# Nanobody designs against ribonuclease P protein component

The target is the ribonuclease P protein component from Bacteria candidate phyla.

Target sequence: MSFKKKPPTSPDVNRAIKRGVKHGNNCFAVFAVPCSDTNSLKPRLFTATISKKFIKKSVDRNLLKRRVRGIFAKNSALFEGKDVVVMARSGSSGLKTFKETEETLLSLFKLYGKTK

Starting nanobody, numbered sequentially along the chain: QVQLQESGGGLVQAGGSLRLSCAASGSISSFRYIGWYRQAPGKQRELVAVIIGRSASYADSVKGRFTISRDNAKNTVYLQMDSLRPEDTAVYYCNAESYSSPTYEYWGQGTQVTVSS

A model of the two together, with the target as the first chain:
């Protein structure tokens, strides 16, 4: 049995991945599930650890995480009362600018506000 | 004020195709996004497809059958609808949001799509 020391995945992240509504493209997978704390309307964002296979430098992984957090914050009304997981996929290594990242991720986020 | 005008709806047999157009009175590059919603009788209006820059996303019910695209020179966004099914019958609306704070939202009048079995 291999002994790997990774940070534990929170129960809320696992629940969102297993039970949440999923939308994805070649850059991201997004999962959204009702928040386990039924007294909170505040959406919560969890960004999964970005694989070194996709983005080798830690500074670039941290930059992507910051951009994802910023884009989520600007659009958090789409996720009222939700726990949201954003996972980077292999295509994310091609995202060079904030604008490219925003366009790609926001197009997925809009699917969660699809009833108007 | 910006206006959106849909066209291209009509009656088509199941398995057929239609192409919807959404023409804007101003530059479509001034919008944060443009998308298509649909509303079937007795149902809530739902997002079908959205395009932001070059990135498109689709509702699961239409993925693989519908394609959204844009032509900035013509200030027009298209929805190509292939392999149409009776459950695609709805009024289709073009929708856009501005680059502004507060964000302004624009809707077209709608175009009817009817898919017969």
């Amino acid at each position: 049995m291999s002994f790997k020391k990774k940070p534990p995945t929170s129960p809320d992240v696992n629940r969102a991945i297993k039970r949440g509504v999923k939308h994805g493209n070649n850059c991201f997978a997004v999962f959204a599930v009702p928040c386990s704390d039924t007294n909170s309307l505040k959406p919560r964002l969890f960004t999964a650890t970005i694989s070194k296979k996709f983005i080798k430098k830690s500074v670039d992984r941290n930059l992507l995480k910051r951009r994802v957090r910023g884009i989520f914050a600007k659009n958090s009304a789409l996720f009222e009362g939700k726990d949201v997981v954003v996972m980077a996929r292999s295509g994310s290594s091609g995202l060079k600018t904030f604008k490219e990242t925003e366009e790609t991720l926001l197009s997925l986020f809009k699917l969660y506000g699809k009833t108007k | 004020q910006v206006q959106l005008q849909e066209s291209g709806g009509g009656l088509v047999q199941a398995g057929g195709s239609l192409r919807l157009s959404c023409a804007a009175s101003g530059s479509i590059s001034s919008f944060r996004y443009i998308g298509w919603y649909r509303q079937a009788p007795g149902k809530q209006r739902e997002l079908v497809a959205v395009i932001i820059g070059r990135s498109a996303s689709y509702a699961d019910s239409v993925k693989g059958r519908f394609t959204i695209s844009r032509d900035n020179a013509k200030n027009t966004v298209y929805l190509q609808m292939d392999s149409l099914r009776p459950e695609d019958t709805a009024v289709y609306y073009c929708n856009a949001e501005s680059y502004s704070s507060p964000t302004y939202e624009y809707w077209g009048q709608g175009t009817q799509v009817t898919v017969s079995s």

All structures and binding changes here come from a computational model, not from measurement.

## Design 1

The variant with Ser55 to Ala and Ser57 to Ala shows a predicted loss in affinity. In the starting nanobody, these CDR2 serines hydrogen-bond to a target helix, Ser55 to target Thr104 and Ser57 to target Ser107. Ala57 still rests against target Ser107 and Leu111, but Ala55 only grazes the helix. Losing the hydrogen bonds without gaining packing probably explains the drop.

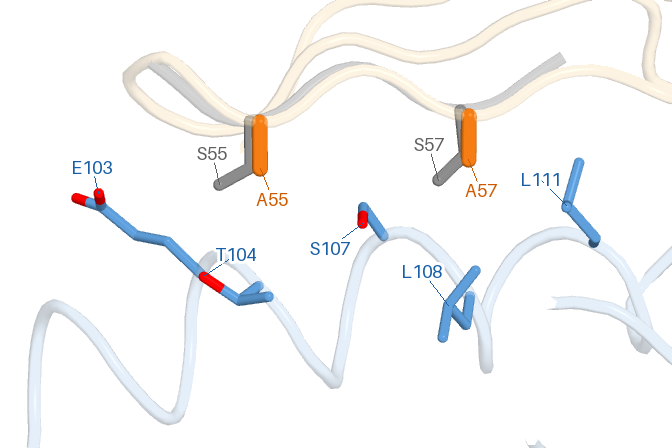
Ser55 to Ala and Ser57 to Ala near target Thr104, Ser107 and Leu111, with old side chains gray, new ones orange and target residues blue. Only one of the repeated predictions is pictured each time, with dashes for its possible hydrogen bonds; only those that persist from model to model count as bonds in the text.

## Design 2

Given Arg32 to Ser, Ile52 to Glu, Ser55 to Tyr and Tyr58 to Ser, the variant is expected to fall far short of the parent sequence in binding. No reliable complex emerges. Binder Ile52 normally covers target Glu103, Leu106 and Ser107, so a glutamate could replace hydrophobic contact with charge repulsion, though the other mutations may share the blame.

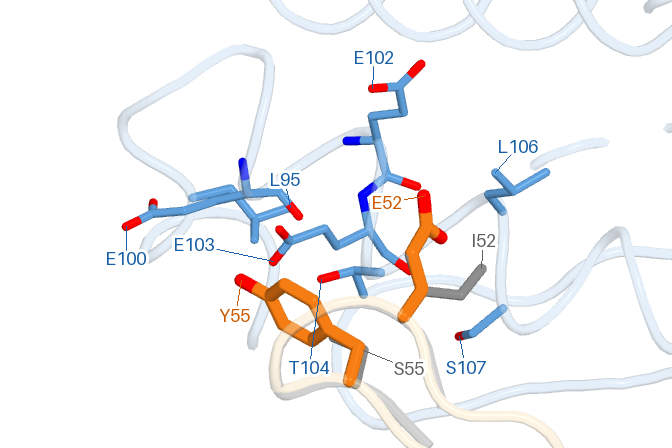
Ile52 to Glu and Ser55 to Tyr, overlaid on the parent pose near target Glu103, Thr104 and Leu106.

## Design 3

With Tyr33 to Trp and Gly53 to Tyr, the binder is predicted to hold the target far less firmly. Its placement becomes uncertain. The parent's Tyr33 lies against target Lys110 and hydrogen-bonds to target Lys116, while its Gly53 skims target Glu103. The larger side chains may not fit.

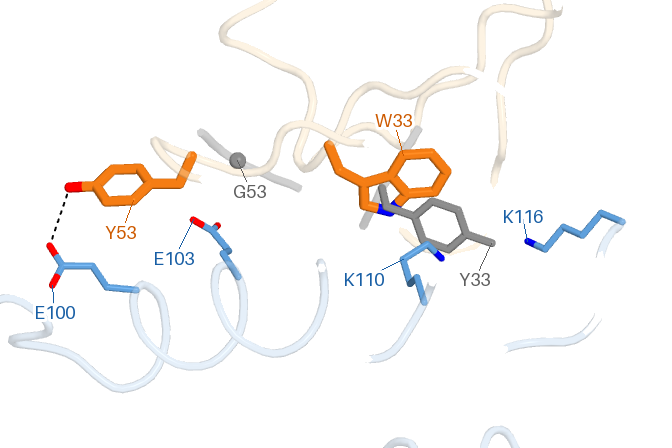
Tyr33 to Trp and Gly53 to Tyr near target Glu103, Lys110 and Lys116.

## Design 4

Combining Tyr33 to Asp, Ile52 to Tyr, Ser57 to Asn and Glu105 to Tyr gives a large computed loss in affinity. The new contacts cannot be trusted. Possible causes include crowding in CDR2 and removal of the salt bridge between binder Glu105 and target Lys116.

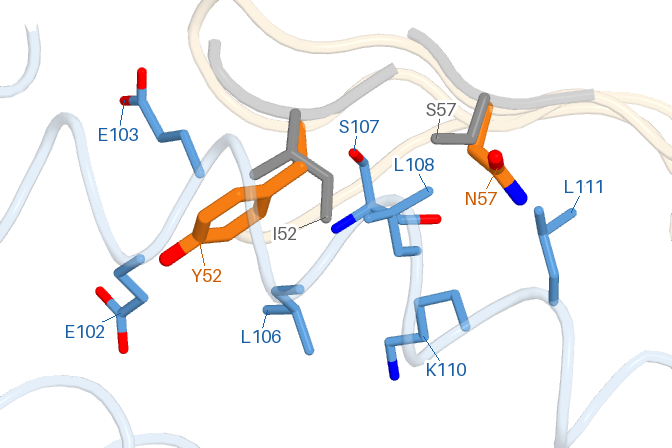
Ile52 to Tyr and Ser57 to Asn, overlaid on the parent pose near target Leu106, Ser107 and Leu111.

## Design 5

Given Ser57 to Asn and Glu97 to Asn, the variant is expected to bind far more weakly than the parent sequence. It finds no dependable position on the target. Binder Glu97 in CDR3 forms salt bridges with target Lys110 and Lys116, which a neutral amide cannot replace. The larger Asn57 may also contribute.

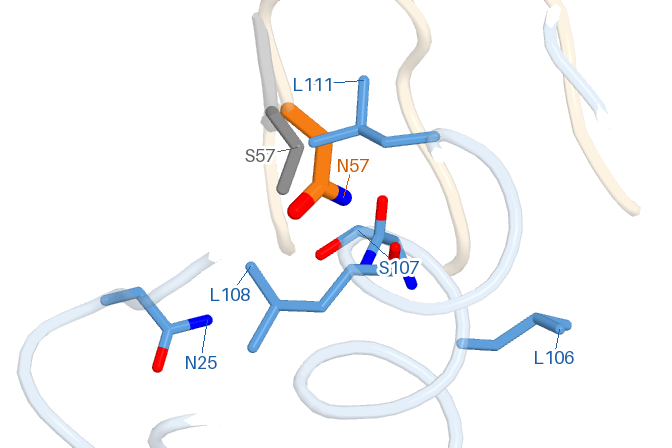
Ser57 to Asn, overlaid on the parent pose near target Ser107 and Leu111.

## Design 6

With Ser57 to Thr and Tyr58 to Thr, the binder's predicted hold is much weaker. The complex is poorly defined. Threonine keeps a hydroxyl at binder position 57, but its extra methyl may crowd target Ser107 and Leu111. Binder Tyr58 only brushes the target, so its part is unclear.

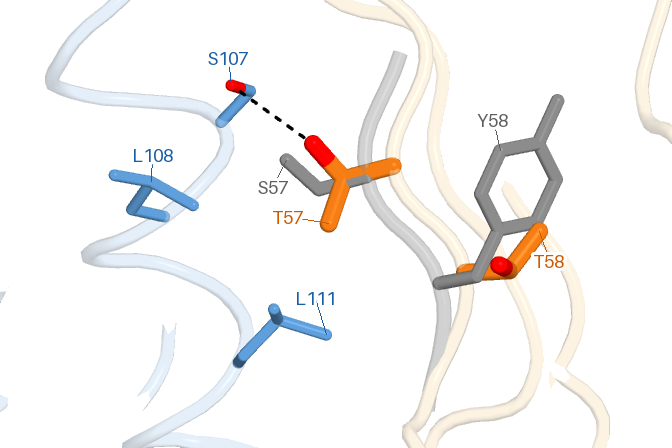
Ser57 to Thr and Tyr58 to Thr near target Ser107 and Leu111.

## Design 7

The variant with Ser57 to Leu and Tyr58 to Gln shows a large predicted loss in affinity. No convincing binding mode appears. Leucine cannot make the serine's side-chain hydrogen bonds to target Ser107 and may be too bulky so close to the helix.

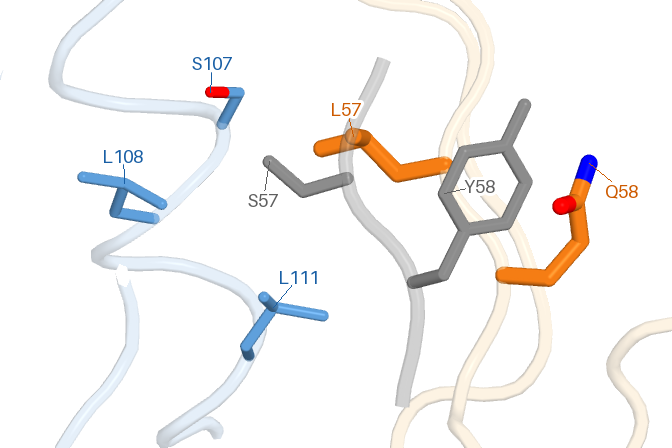
Ser57 to Leu and Tyr58 to Gln near target Ser107 and Leu111.

## Design 8

Given Arg32 to Leu and Arg54 to His, expected binding falls far below that of the parent sequence. The modelled complex is unreliable. Binder Arg32 contacts target Leu106 but sits near the like charge of target Lys110, and binder Arg54 skims target Glu100 and Glu103. Any relief from repulsion may be outweighed by altered packing or weaker attraction to those glutamates.

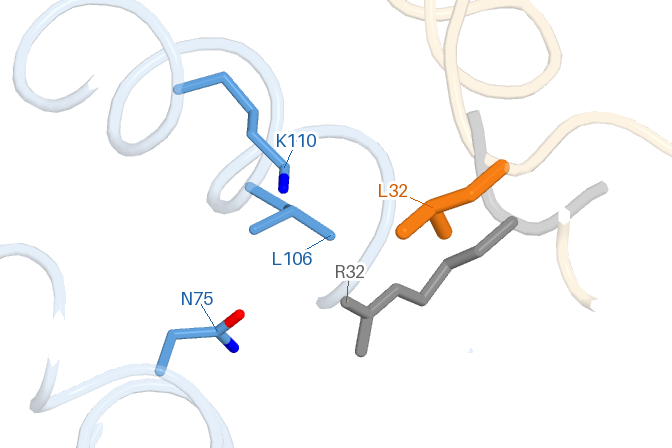
Arg32 to Leu near target Asn75, Leu106 and Lys110.

## Design 9

With Gly53 to Leu and Arg54 to Lys, the binder is predicted to grip far less firmly. It has no settled placement, and the original residues make only glancing contacts around target Glu103, which explain little. The CDR2 loop may need glycine's backbone freedom at position 53.

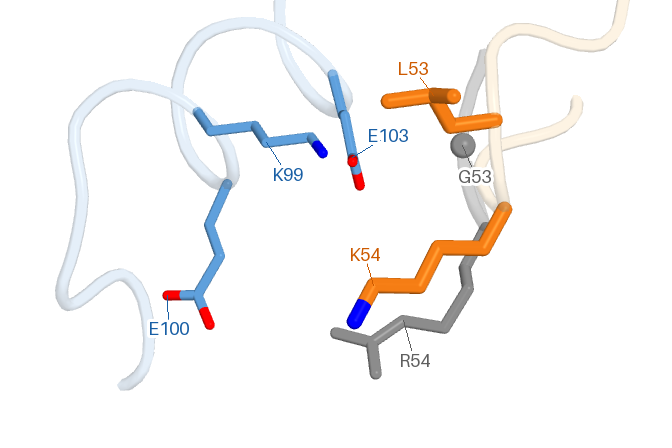
Gly53 to Leu and Arg54 to Lys near target Glu100 and Glu103.

## Design 10

Pairing Ile52 to Val with Ser57 to Gly gives a predicted gain in affinity. Val52 keeps the contacts with target Glu103, Leu106 and Ser107, while Gly57 gives up the serine's hydrogen bonds and most of its packing. Binder Ser55 switches its hydrogen bond from target Thr104 to Ser107. Target Lys110 gains contact with binder Val50 but loses its salt bridge to binder Glu97.

The smaller side chains may let CDR2 settle better against the helix, though neither can be credited alone. Both mutations enter the parent sequence.

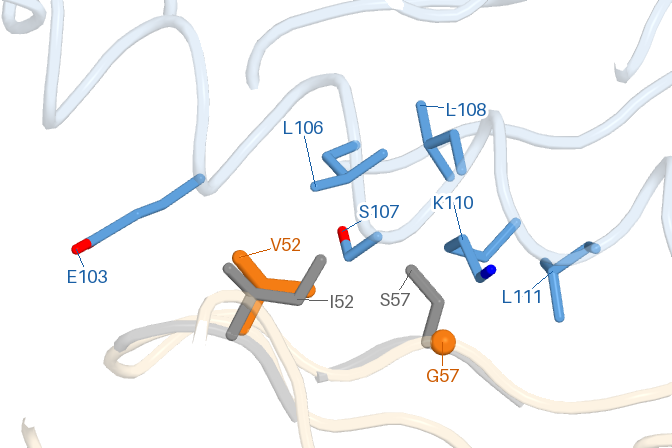
Ile52 to Val and Ser57 to Gly near target Glu103, Leu106, Ser107 and Leu111.

## Design 11

Given Ala56 to His and Tyr58 to Met, the variant is expected to fall short of the new parent sequence in binding. The His56 backbone gains a hydrogen bond to target Ser107, and its neighbours add bonds to target Glu103 and Thr104. However, binder Val50 loses its packing against the helix, and binder Arg45 loses a backbone bond to target Lys116. These losses appear to outweigh the CDR2 gains.

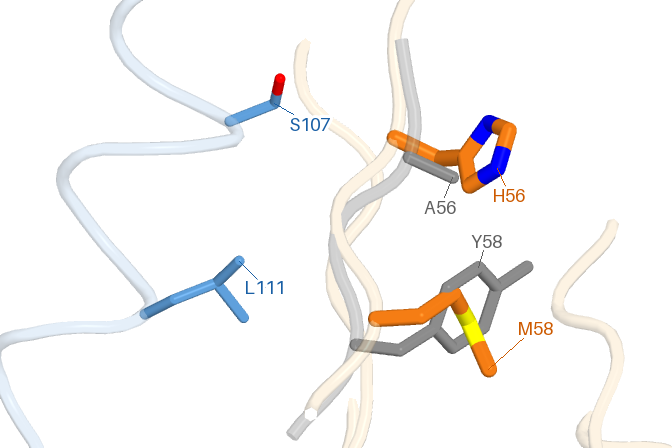
Ala56 to His and Tyr58 to Met near target Ser107 and Leu111.

## Design 12

With Tyr33 to Ala and Ser55 to Ala, the binder is predicted to hold the target more firmly. The tyrosine's hydrogen bonds to target Lys110 and Lys116 disappear, as does the serine's to target Ser107, leaving only light contact. Binder Glu97 regains its salt bridge with target Lys110, perhaps because removing the ring gives that lysine room. Both mutations are carried forward.

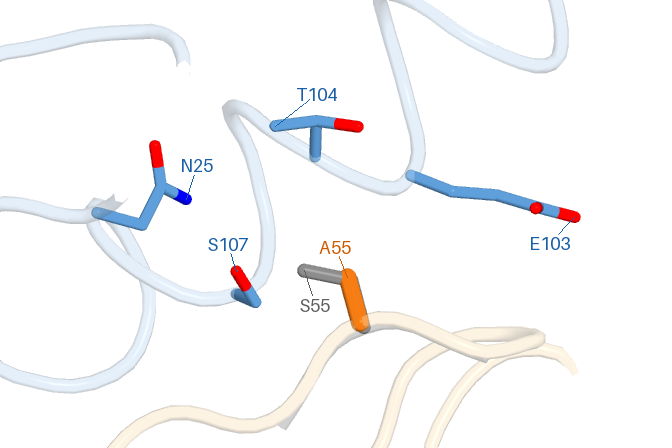
Ser55 to Ala near target Glu103, Thr104 and Ser107.

## Design 13

The variant with Gly53 to Lys and Gly57 to Leu shows a large computed loss in affinity. It cannot be placed with confidence. Although lysine could in principle pair with target Glu103, replacing both glycines probably costs CDR2 flexibility and clearance.

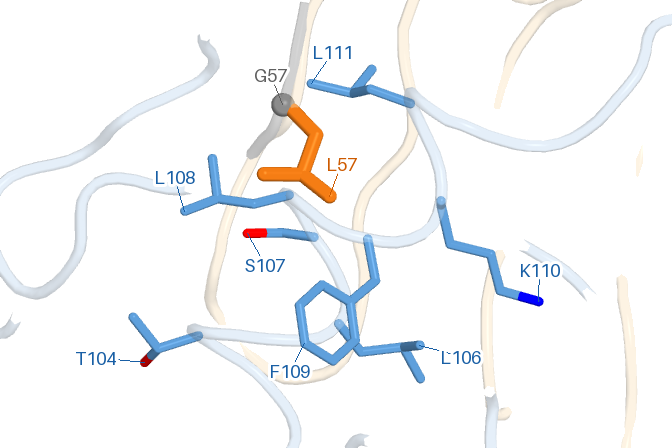
Gly57 to Leu, overlaid on the parent pose near target Ser107, Leu108 and Leu111.

## Design 14

Given Gly57 to Leu and Tyr58 to Arg, the variant is expected to bind much less well than the parent sequence. Leu57 presses against target Ser107, and Arg58 makes no lasting contact. Binder Leu47 and Val50 lose packing along the helix, while binder Arg32 reaches target Asn75 and binder Tyr99 reaches target Lys99 and Glu103. The added bulk seems to push the nanobody into a poorer orientation.

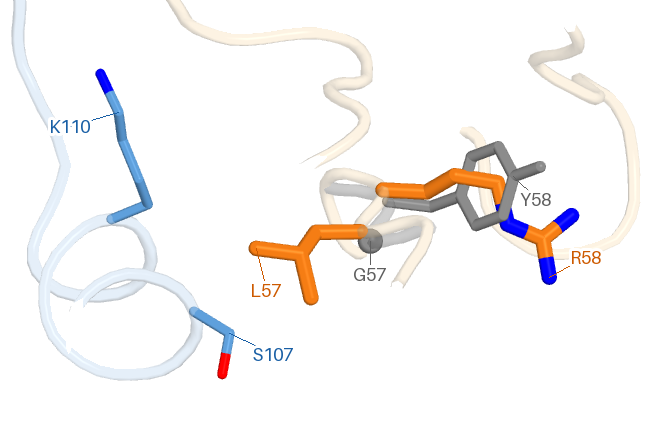
Gly57 to Leu and Tyr58 to Arg near target Ser107 and Lys110, with the parent overlaid on the new pose.

## Design 15

With Gly57 to Tyr and Tyr99 to Asn, the binder's modelled hold is far weaker. No trustworthy complex results. An aromatic ring probably overfills the space beside target Ser107 and Leu111, although losing binder Tyr99, which grazes target Lys99 and Glu103, could also matter.

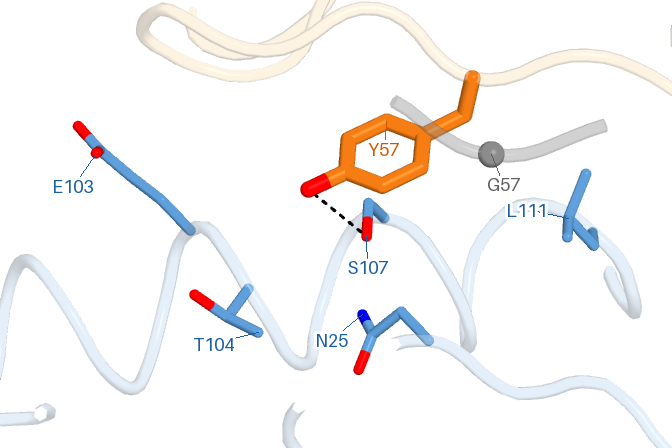
Gly57 to Tyr near target Ser107 and Leu111.

## Design 16

Combining Ala56 to Pro, Tyr58 to Glu, Tyr104 to Ile and Glu105 to Asp gives a predicted gain in affinity. The shorter Asp105 keeps the salt bridge to target Lys116 and now also packs against it. Pro56 and Glu58 make only marginal contacts, and binder position 104 has no steady contact before or after.

Binder Arg45 gains a hydrogen bond to the backbone of target Lys116, and binder Ala33 meets target Lys110, while binder Leu47, Val50 and Lys63 give up contacts. A closer fit around target Lys116 may explain the gain, but no mutation is tested alone. All four join the parent sequence.

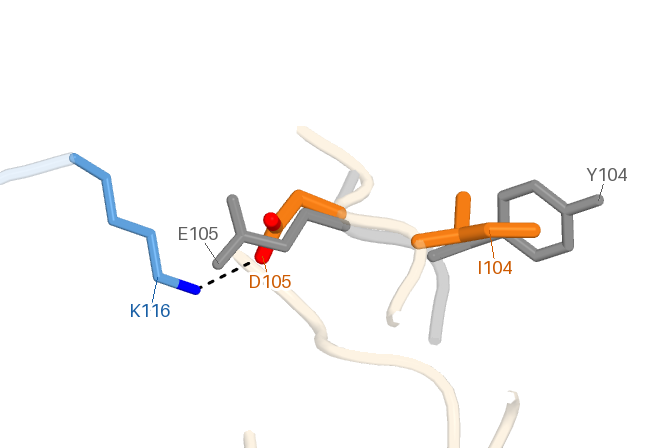
Glu105 to Asp and Tyr104 to Ile with target Lys116.

## Design 17

Given Ala55 to Ile, Glu58 to Gln, Ala59 to Pro and Asn95 to Asp, the variant is expected to trail the parent sequence in binding. Ile55 adds packing against target Glu103, Thr104 and Ser107, while Gln58 and Pro59 remain peripheral. Hydrogen bonds from binder Asn95 and Arg45 to target Lys116 vanish, along with binder Leu47's backbone bond to target Lys114 and binder Ala33's packing against target Lys110. Loosening the target's terminal loop probably costs more than the isoleucine adds.

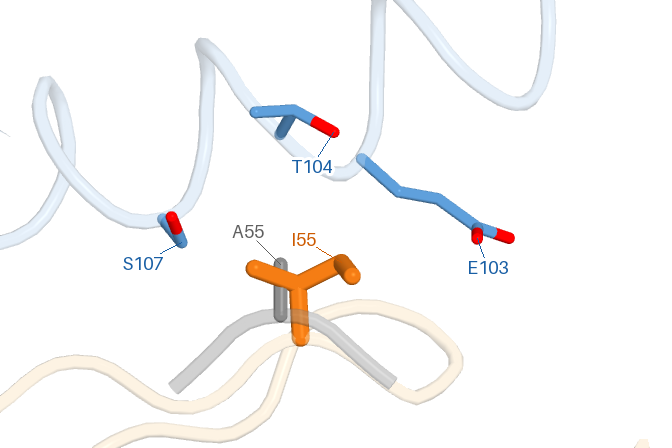
Ala55 to Ile near target Glu103, Thr104 and Ser107.

## What the predictions favor

Design 16 is the best overall, with a confidently modelled interface and far better predicted binding than the start. It accumulates the mutations of designs 10, 12 and 16.

Final sequence: QVQLQESGGGLVQAGGSLRLSCAASGSISSFRAIGWYRQAPGKQRELVAVIVGRAPGEADSVKGRFTISRDNAKNTVYLQMDSLRPEDTAVYYCNAESYSSPTIDYWGQGTQVTVSS

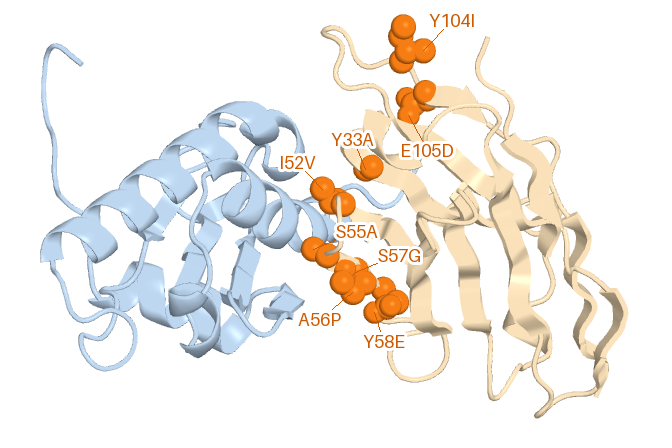
The final complex, with the target pale blue, the binder pale orange and side chains that differ from the start as orange spheres.

The predictions favor acidic residues at binder positions 97 and 105, with Glu97 pairing with target Lys110 and Lys116, and Asp105 with the latter. Binder Tyr37 and Trp107 provide aromatic packing for target Lys116, while binder Arg45, Asn95 and the Leu47 backbone hydrogen-bond to the terminal loop.

Along the target helix, they favor compact nonpolar contacts from binder Ala33, Leu47, Val50 and Val52, with binder Arg32 against target Leu106 and small residues at CDR2 positions 53, 55 and 57.

They disfavor anything larger than serine at binder position 57, replacing Gly53, neutralizing the two acids, and trading terminal-loop bonds for extra CDR2 contacts. Because every design changes several residues, these preferences are inferred from combinations.